A phenylalanine on a helix, with a methionine beside it and a valine and a second methionine nearby, forms a greasy patch on an SCP2 domain-containing protein from Saccharomycetales. That protein is the target here, and the binder is a helical miniprotein of 82 residues. Every structure and outcome that follows comes from a computed prediction of the interface, with nothing measured.

The target sequence: MSFKTTAPLNGLAKALESDKALRSSSIKQADSVIQFVVKNKEGETKAWKLDLKEAGTLKEISEPSDADISIAVKDADLNKLINGKTSAQKLFMSGKLKVKGNVMKAAIVEKILQKAKPPKAKL

The starting binder: SDEEELEERLEEMYYALLAAQQKLEESTSRRERRQIVKDARKEFKRIVSKAPPSHKKRARRYERYVLKALEEYREQVRKRKD

Predicted complex (target, then binder):
Amino acid sequence: MSFKTTAPLNGLAKALESDKALRSSSIKQADSVIQFVVKNKEGETKAWKLDLKEAGTLKEISEPSDADISIAVKDADLNKLINGKTSAQKLFMSGKLKVKGNVMKAAIVEKILQKAKPPKAKL
Amino acid sequence: SDEEELEERLEEMYYALLAAQQKLEESTSRRERRQIVKDARKEFKRIVSKAPPSHKKRARRYERYVLKALEEYREQVRKRKD
Repeated sequence: MSFKTTAPLNGLAKALESDKALRSSSIKQADSVIQFVVKNKEGETKAWKLDLKEAGTLKEISEPSDADISIAVKDADLNKLINGKTSAQKLFMSGKLKVKGNVMKAAIVEKILQKAKPPKAKL
Repeated sequence: SDEEELEERLEEMYYALLAAQQKLEESTSRRERRQIVKDARKEFKRIVSKAPPSHKKRARRYERYVLKALEEYREQVRKRKD
């Protein structure tokens, strides 16, 4: 079971937990509860809830619940999005980003997801 | 190329979708929301008619995709405002 996006998403979860400025600005920008279903090339799925309405948290979840925006995407495509190698617009235009909800907010979420950086080793 | 022309039409529909969703967010009545979707549907059809013949099927597939996204958003807005 391999997901390229687990590590960067866990990193973003920790950043949201520890960085009040990031948490507050992300809530202000998105003002939404976003749910992701990420599918790997083996056909396995992993779900995440990004609460940018009140809590400012990102958590892996076992089953979908209420969300303002629901996104279904392949792990490889989400990884490219996080790394800035594609955009929410390009993925949506190619049918690779399945969005229920406000599509403009998917573009806002892109910028927040791009803050999902692995910790850097200092030299 | 026909692929680049298709991409421009898809982009045109993408921005038409964004504009329609914004109008829905600002809407104040069920009748207004119905008209917004009706107008957007006509705009999507107009854009699809400009797609190259070699890619017309892909353009129609995308048309259904953006219309579904728009209608789902209308329902979300209705629930929030009703």

The target's patch consists of Phe92, Met93, Val103 and Met104, bordered by Gln89 and a loop at Gly101 and Asn102. The binder covers it with its first and third helices. In each round, a script makes one or more edits to the parent sequence, meaning the best design so far.

Round 1 puts methionine in place of Glu7, on the binder's first helix, and the ranking is about the same. Glutamate only grazes the target's Met93, and methionine does no more. A greasier side chain at this edge finds no new packing, so the parent sequence stays.

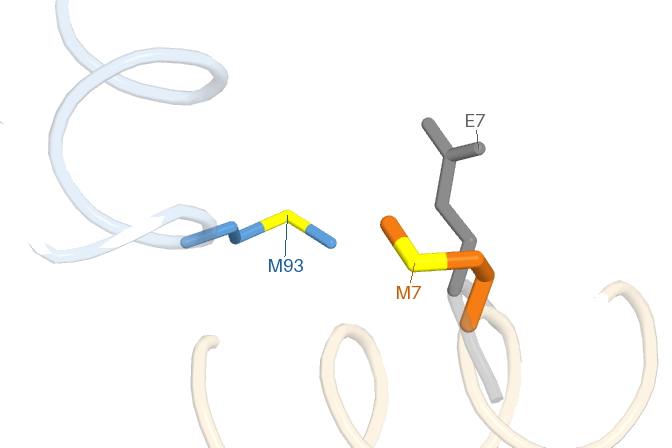
Methionine in place of the binder's Glu7 near the target's Met93, with the old side chain gray, the new one orange and the target blue. In every panel, a dashed line is a polar contact in that particular model; the description keeps to bonds found in a majority of the models.

Round 2 tries tryptophan in place of Leu10, which comes out far behind in the prediction. This first-helix leucine lightly brushes the target's Met93, whereas the tryptophan variant cannot be placed on the target with confidence. The large double ring may need more room than the position offers.

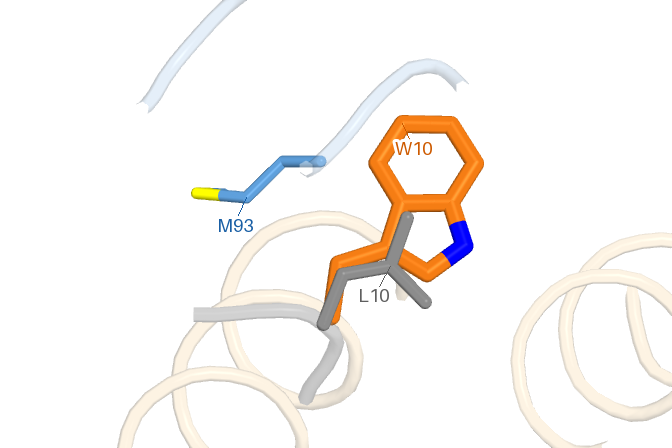
Tryptophan in place of the binder's Leu10, beside the target's Met93.

In round 3, isoleucine in place of Tyr73 is strongly disfavored by the calculation. The tyrosine reaches from the binder's third helix to lie against the target's Gly101 and Asn102, and without it no reliable binding arrangement emerges. Glycine leaves the backbone exposed, a surface that a flat ring probably covers better than a shorter, branched side chain.

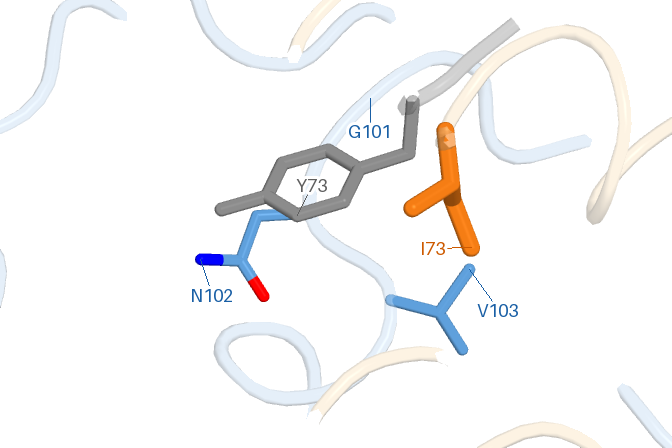
Isoleucine in place of the binder's Tyr73, with the target's Gly101, Asn102 and Val103.

Round 4 combines methionine in place of Glu7, tyrosine in place of Gln21 and glutamate in place of Tyr73. The variant ranks far worse, and its position on the target is uncertain. In the parent sequence, Gln21 on the first helix hydrogen-bonds to the target's backbone at Gly101 and Val103, while Tyr73 rests on the same loop. Replacing both of the loop's partners is a likely cause, though their shares cannot be separated.

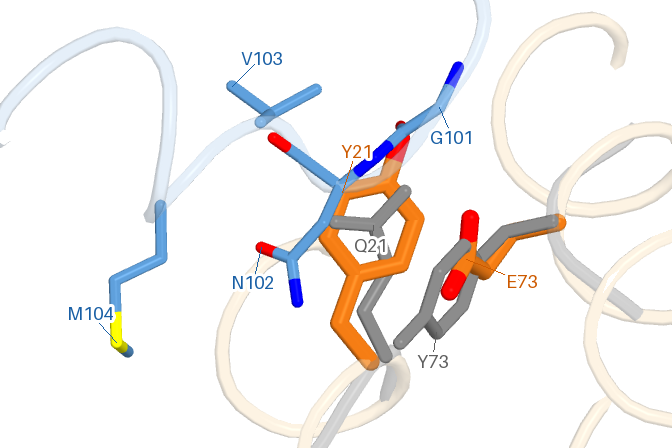
Tyrosine in place of the binder's Gln21 and glutamate in place of its Tyr73, laid onto the earlier design's pose beside the target's Gly101 to Met104.

With threonine in place of Ala69, round 5 comes out ahead in the prediction. The alanine, on the binder's third helix, only just reaches the target's Phe92 and Val99, while threonine sits firmly against Phe92. A little added bulk appears to fill a gap beside the ring. This variant becomes the parent sequence.

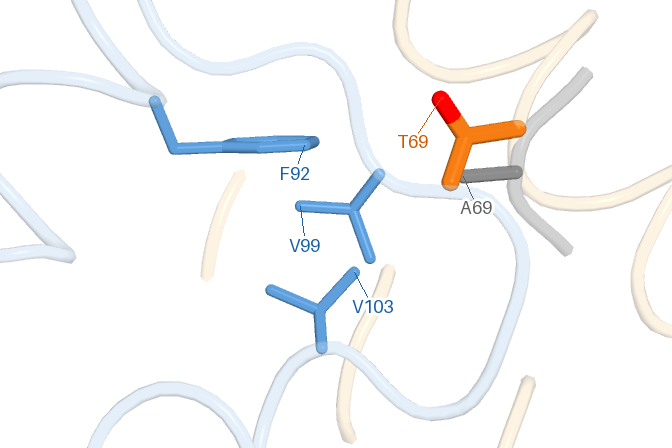
Threonine in place of the binder's Ala69, with the target's Phe92, Val99 and Val103.

Round 6 puts phenylalanine in place of Tyr62, and the calculation favors it. In the parent sequence, this third-helix tyrosine leans on the target's Met93, and phenylalanine engages both Met93 and Phe92. The edit removes only a hydroxyl group, which may let the ring settle more comfortably onto the two nonpolar side chains. It is carried forward along with Thr69.

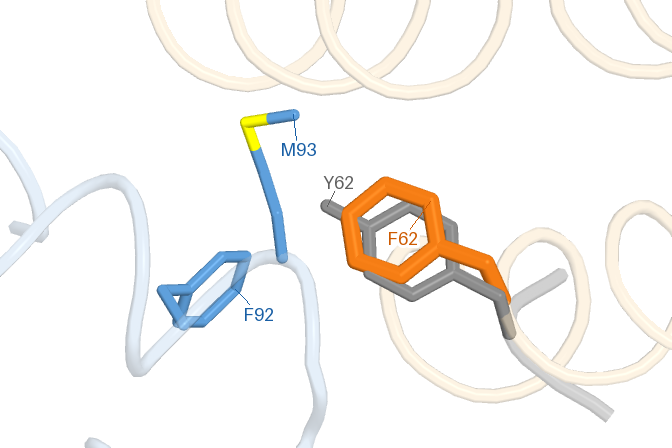
Phenylalanine in place of the binder's Tyr62, with the target's Phe92 and Met93.

Serine in place of Ala19, in round 7, leaves the ranking essentially unchanged. Neither residue at this first-helix position keeps a contact with the target. The binder's Gln21 loses its packing against the target's Val103, at no evident cost, and the edit is not kept.

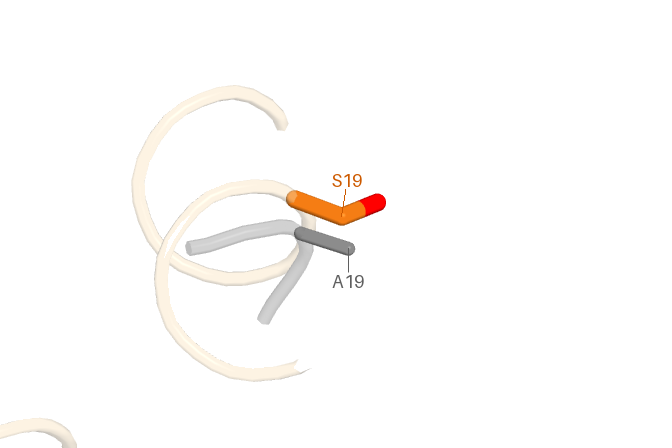
Serine in place of the binder's Ala19, with no target residue close enough to draw.

Round 8 tries lysine in place of Pro53 and comes out about level. The position lies in a binder loop, where neither side chain engages the target. The binder's Gln21 picks up a contact with the target's Asn102, but the parent sequence stays as it is.

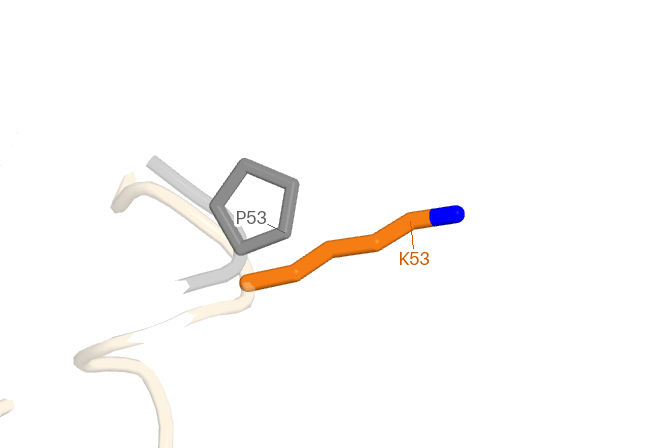
Lysine in place of the binder's Pro53, with no target residue near enough to show.

In round 9, glutamate in place of Leu18 ranks worse. The leucine extends from the binder's first helix onto the target's Val103 and Met104, both of which glutamate merely skims. Nearby, the binder's Leu17 gains contact with Val103, and its Gln21 shifts its packing from Val103 to Asn102. A charged group is probably a poor neighbor for these oily target residues, and the edit is dropped.

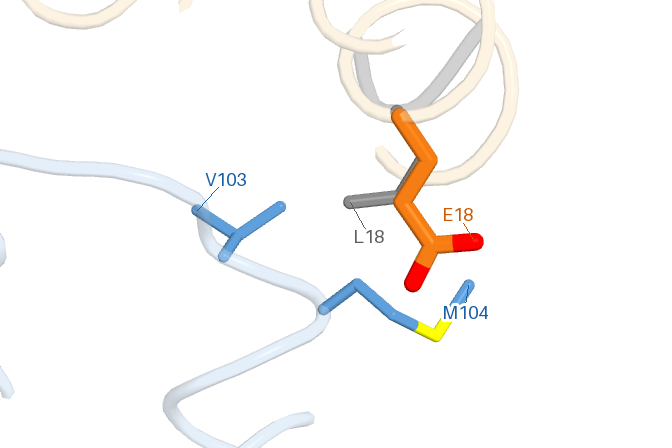
Glutamate in place of the binder's Leu18, with the target's Val103 and Met104.

Round 10 brings methionine in place of Glu7, alanine in place of Leu18 and glycine in place of Arg78. The calculation has no real preference, so none is kept. Binder position 7 still only brushes the target's Met93, and position 78 on the third helix has no lasting contact either way. Ala18 keeps the target's Met104 but lets go of Val103, which the binder's Leu17 picks up. Set beside round 9, this suggests that position 18 tolerates a smaller side chain more readily than a negative charge.

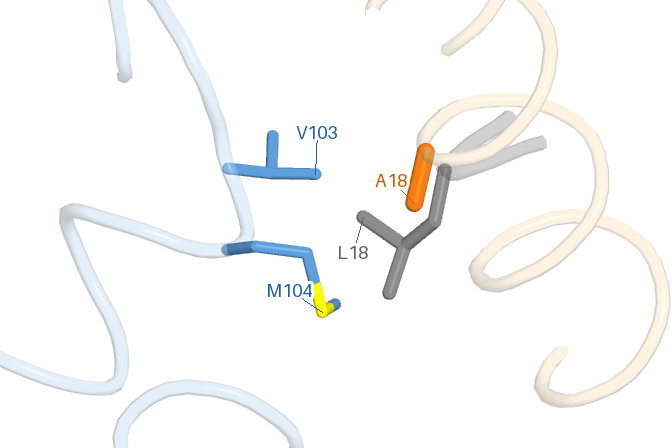
Alanine in place of the binder's Leu18, with the target's Val103 and Met104.

Round 11 has tryptophan in place of Tyr14, alanine in place of Gln21 and tyrosine in place of Phe62. Together they come out far behind, with no dependable model of the complex. The binder's Tyr14 is central to the first helix's contacts, meeting the target's Gln89, Phe92, Met93 and Val103, so a larger ring could crowd them. Alanine cannot make the side-chain hydrogen bonds of Gln21, and tyrosine at 62 undoes round 6. Any of these could contribute.

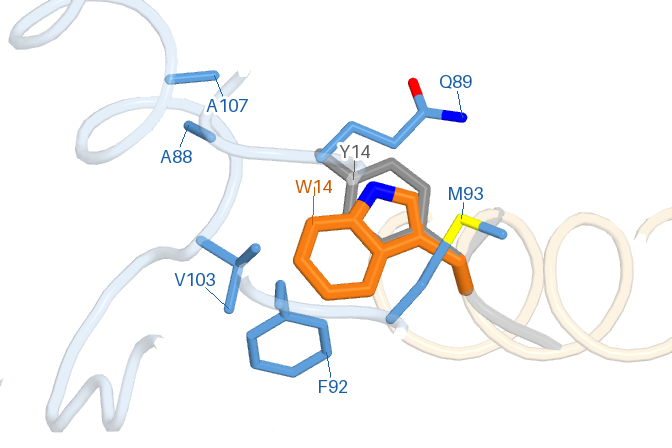
Tryptophan in place of the binder's Tyr14, laid onto the earlier design's pose among target residues including Gln89, Phe92, Met93 and Val103.

Histidine in place of Phe62 ranks about the same in round 12. It lies against the target's Phe92 and Met93 as phenylalanine does, and the binder's Leu10 gains contact with Met93. Since histidine is fairly polar, tyrosine's disadvantage here may have more to do with length than polarity. The parent sequence keeps phenylalanine.

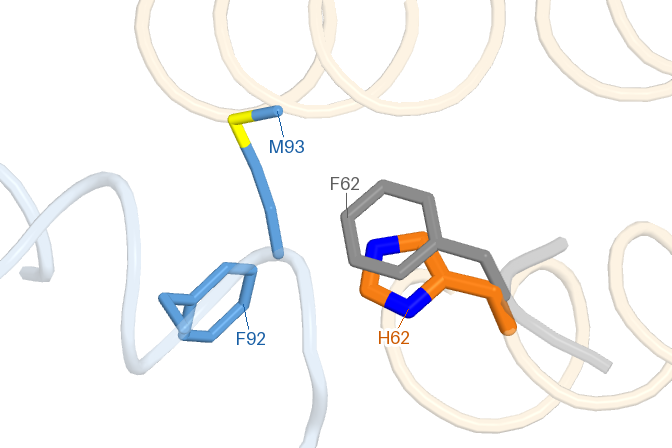
Histidine in place of the binder's Phe62, with the target's Phe92 and Met93.

Round 13 puts leucine in place of Gln21, and the calculation strongly disfavors it. Leucine still touches the target's Val103, but it has no amide to hydrogen-bond with the backbone of Gly101 and Val103. The binder's Tyr14 also loses Val103, although its Leu10 gains the target's Met93. Backbone groups covered by a binder generally need a polar partner, so the missing hydrogen bonds are the likeliest explanation. That fits rounds 4 and 11 too, where tyrosine and alanine occupy this position.

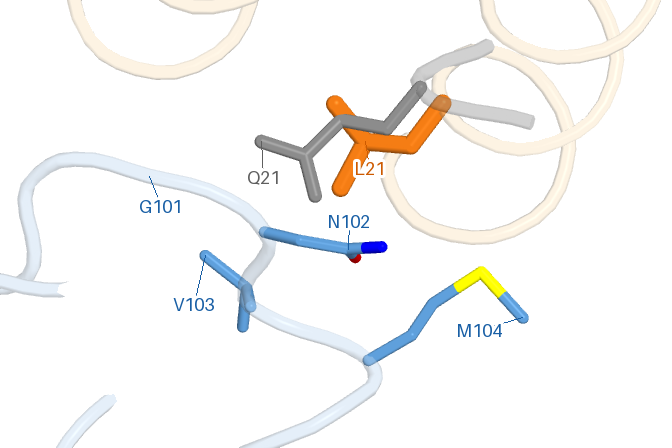
Leucine in place of the binder's Gln21, with the target's Gly101, Asn102, Val103 and Met104.

In round 14, leucine in place of Phe44 makes little difference to the prediction. The position is on the binder's second helix and has no consistent contact with the target before or after. The binder's Leu17 and Gln21 gain packing against the target's Val103 and Asn102 respectively, without lifting the ranking, and the edit is left behind.

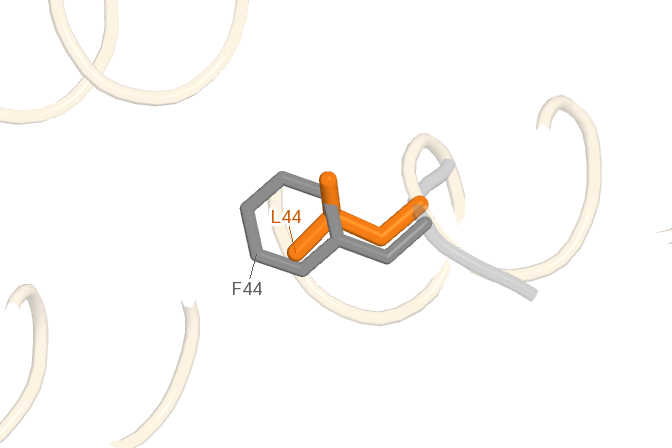
Leucine in place of the binder's Phe44, with no target residue close enough to appear.

Round 15, with leucine in place of Glu72, ranks alongside the parent sequence. From the binder's third helix, either side chain makes only glancing contact with the target's Lys100. The opposite charges of glutamate and lysine look like a useful pair, but they seem to contribute little here. The parent sequence is unchanged.

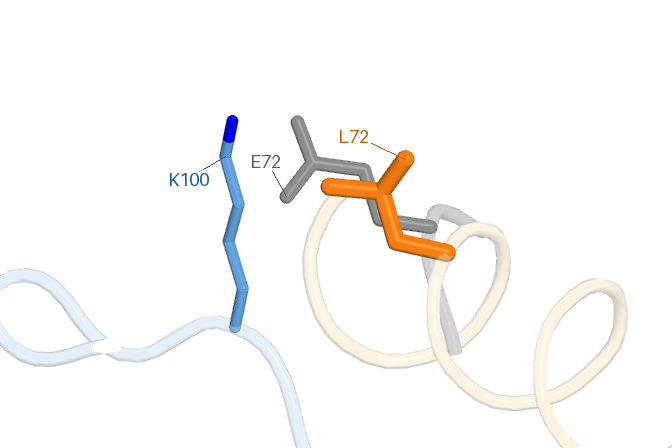
Leucine in place of the binder's Glu72, near the target's Lys100.

Round 16 joins alanine in place of Leu18, lysine in place of Arg31 and threonine in place of Tyr65. The set comes out ahead in the prediction and becomes the parent sequence. On the binder's third helix, Tyr65 rests on the target's Phe92 and Lys98 and hydrogen-bonds to the backbone of Leu97, while threonine retains only Phe92. Ala18 again keeps the target's Met104 and gives up Val103. Position 31, on the binder's second helix, stays out of the interface.

Other contacts rearrange around these smaller side chains. The binder's Leu10, Tyr14 and Leu17 gain the target's Met93, Met104 and Val103 respectively. Meanwhile its Glu11 loses a hydrogen bond to the target's Gln89, and its Gln21 stops packing against Val103. Less bulk may let the helices settle differently on the patch, but no single edit can take the credit.

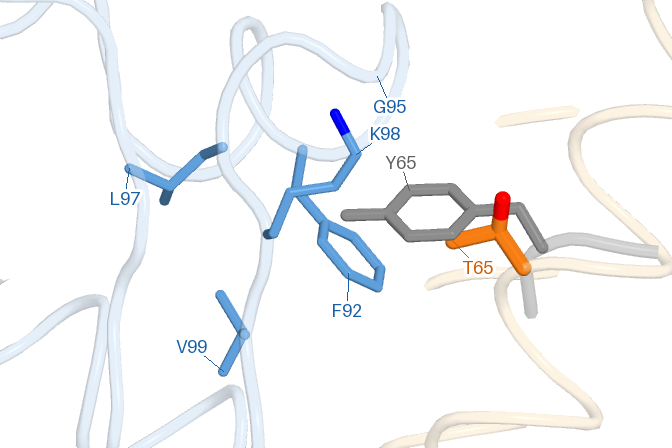
Threonine in place of the binder's Tyr65, with the target's Phe92, Gly95, Leu97, Lys98 and Val99.

That variant is the best design overall. It carries Ala18, Lys31, Phe62, Thr65 and Thr69, ranks far better than the starting binder and has a confidently predicted interface.

Its sequence: SDEEELEERLEEMYYALAAAQQKLEESTSRKERRQIVKDARKEFKRIVSKAPPSHKKRARRFERTVLKTLEEYREQVRKRKD

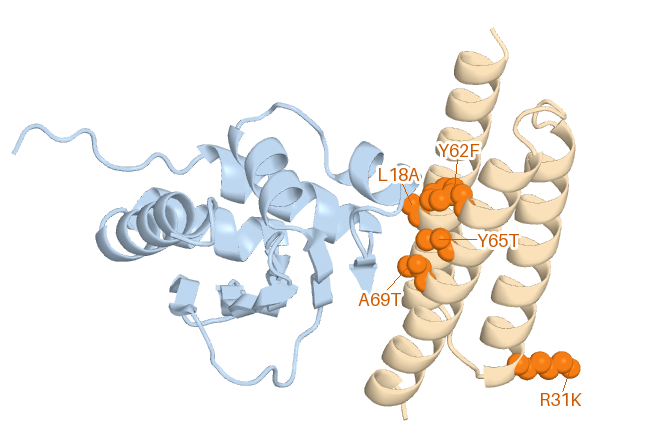
The whole final complex, with the target pale blue, the binder pale orange and the side chains that differ from the start as orange spheres.

The predictions favor a binder that fits closely around the target's Phe92 and Met93 while satisfying the backbone near Gly101. On the binder's first helix, Tyr14 spans the greasy patch, supported by Leu10, Glu11 and Leu17, and Tyr15 hydrogen-bonds to the target's Gln89. On the third helix, the calculation prefers a compact ring at 62, either phenylalanine or histidine, and threonine at 69. Threonine at 65 and alanine at 18 are favored as part of a combination. Facing the target's loop, the predictions favor glutamine at 21 for its hydrogen bonds and tyrosine at 73, probably for its flat ring.

The edits to avoid, by the same predictions, are those that remove the binder's Gln21 or Tyr73, put tryptophan at 10 or bring a negative charge to 18. Edits at binder positions 7, 19, 44, 53 and 72, at or beyond the edge of the interface, leave predicted binding about where it is.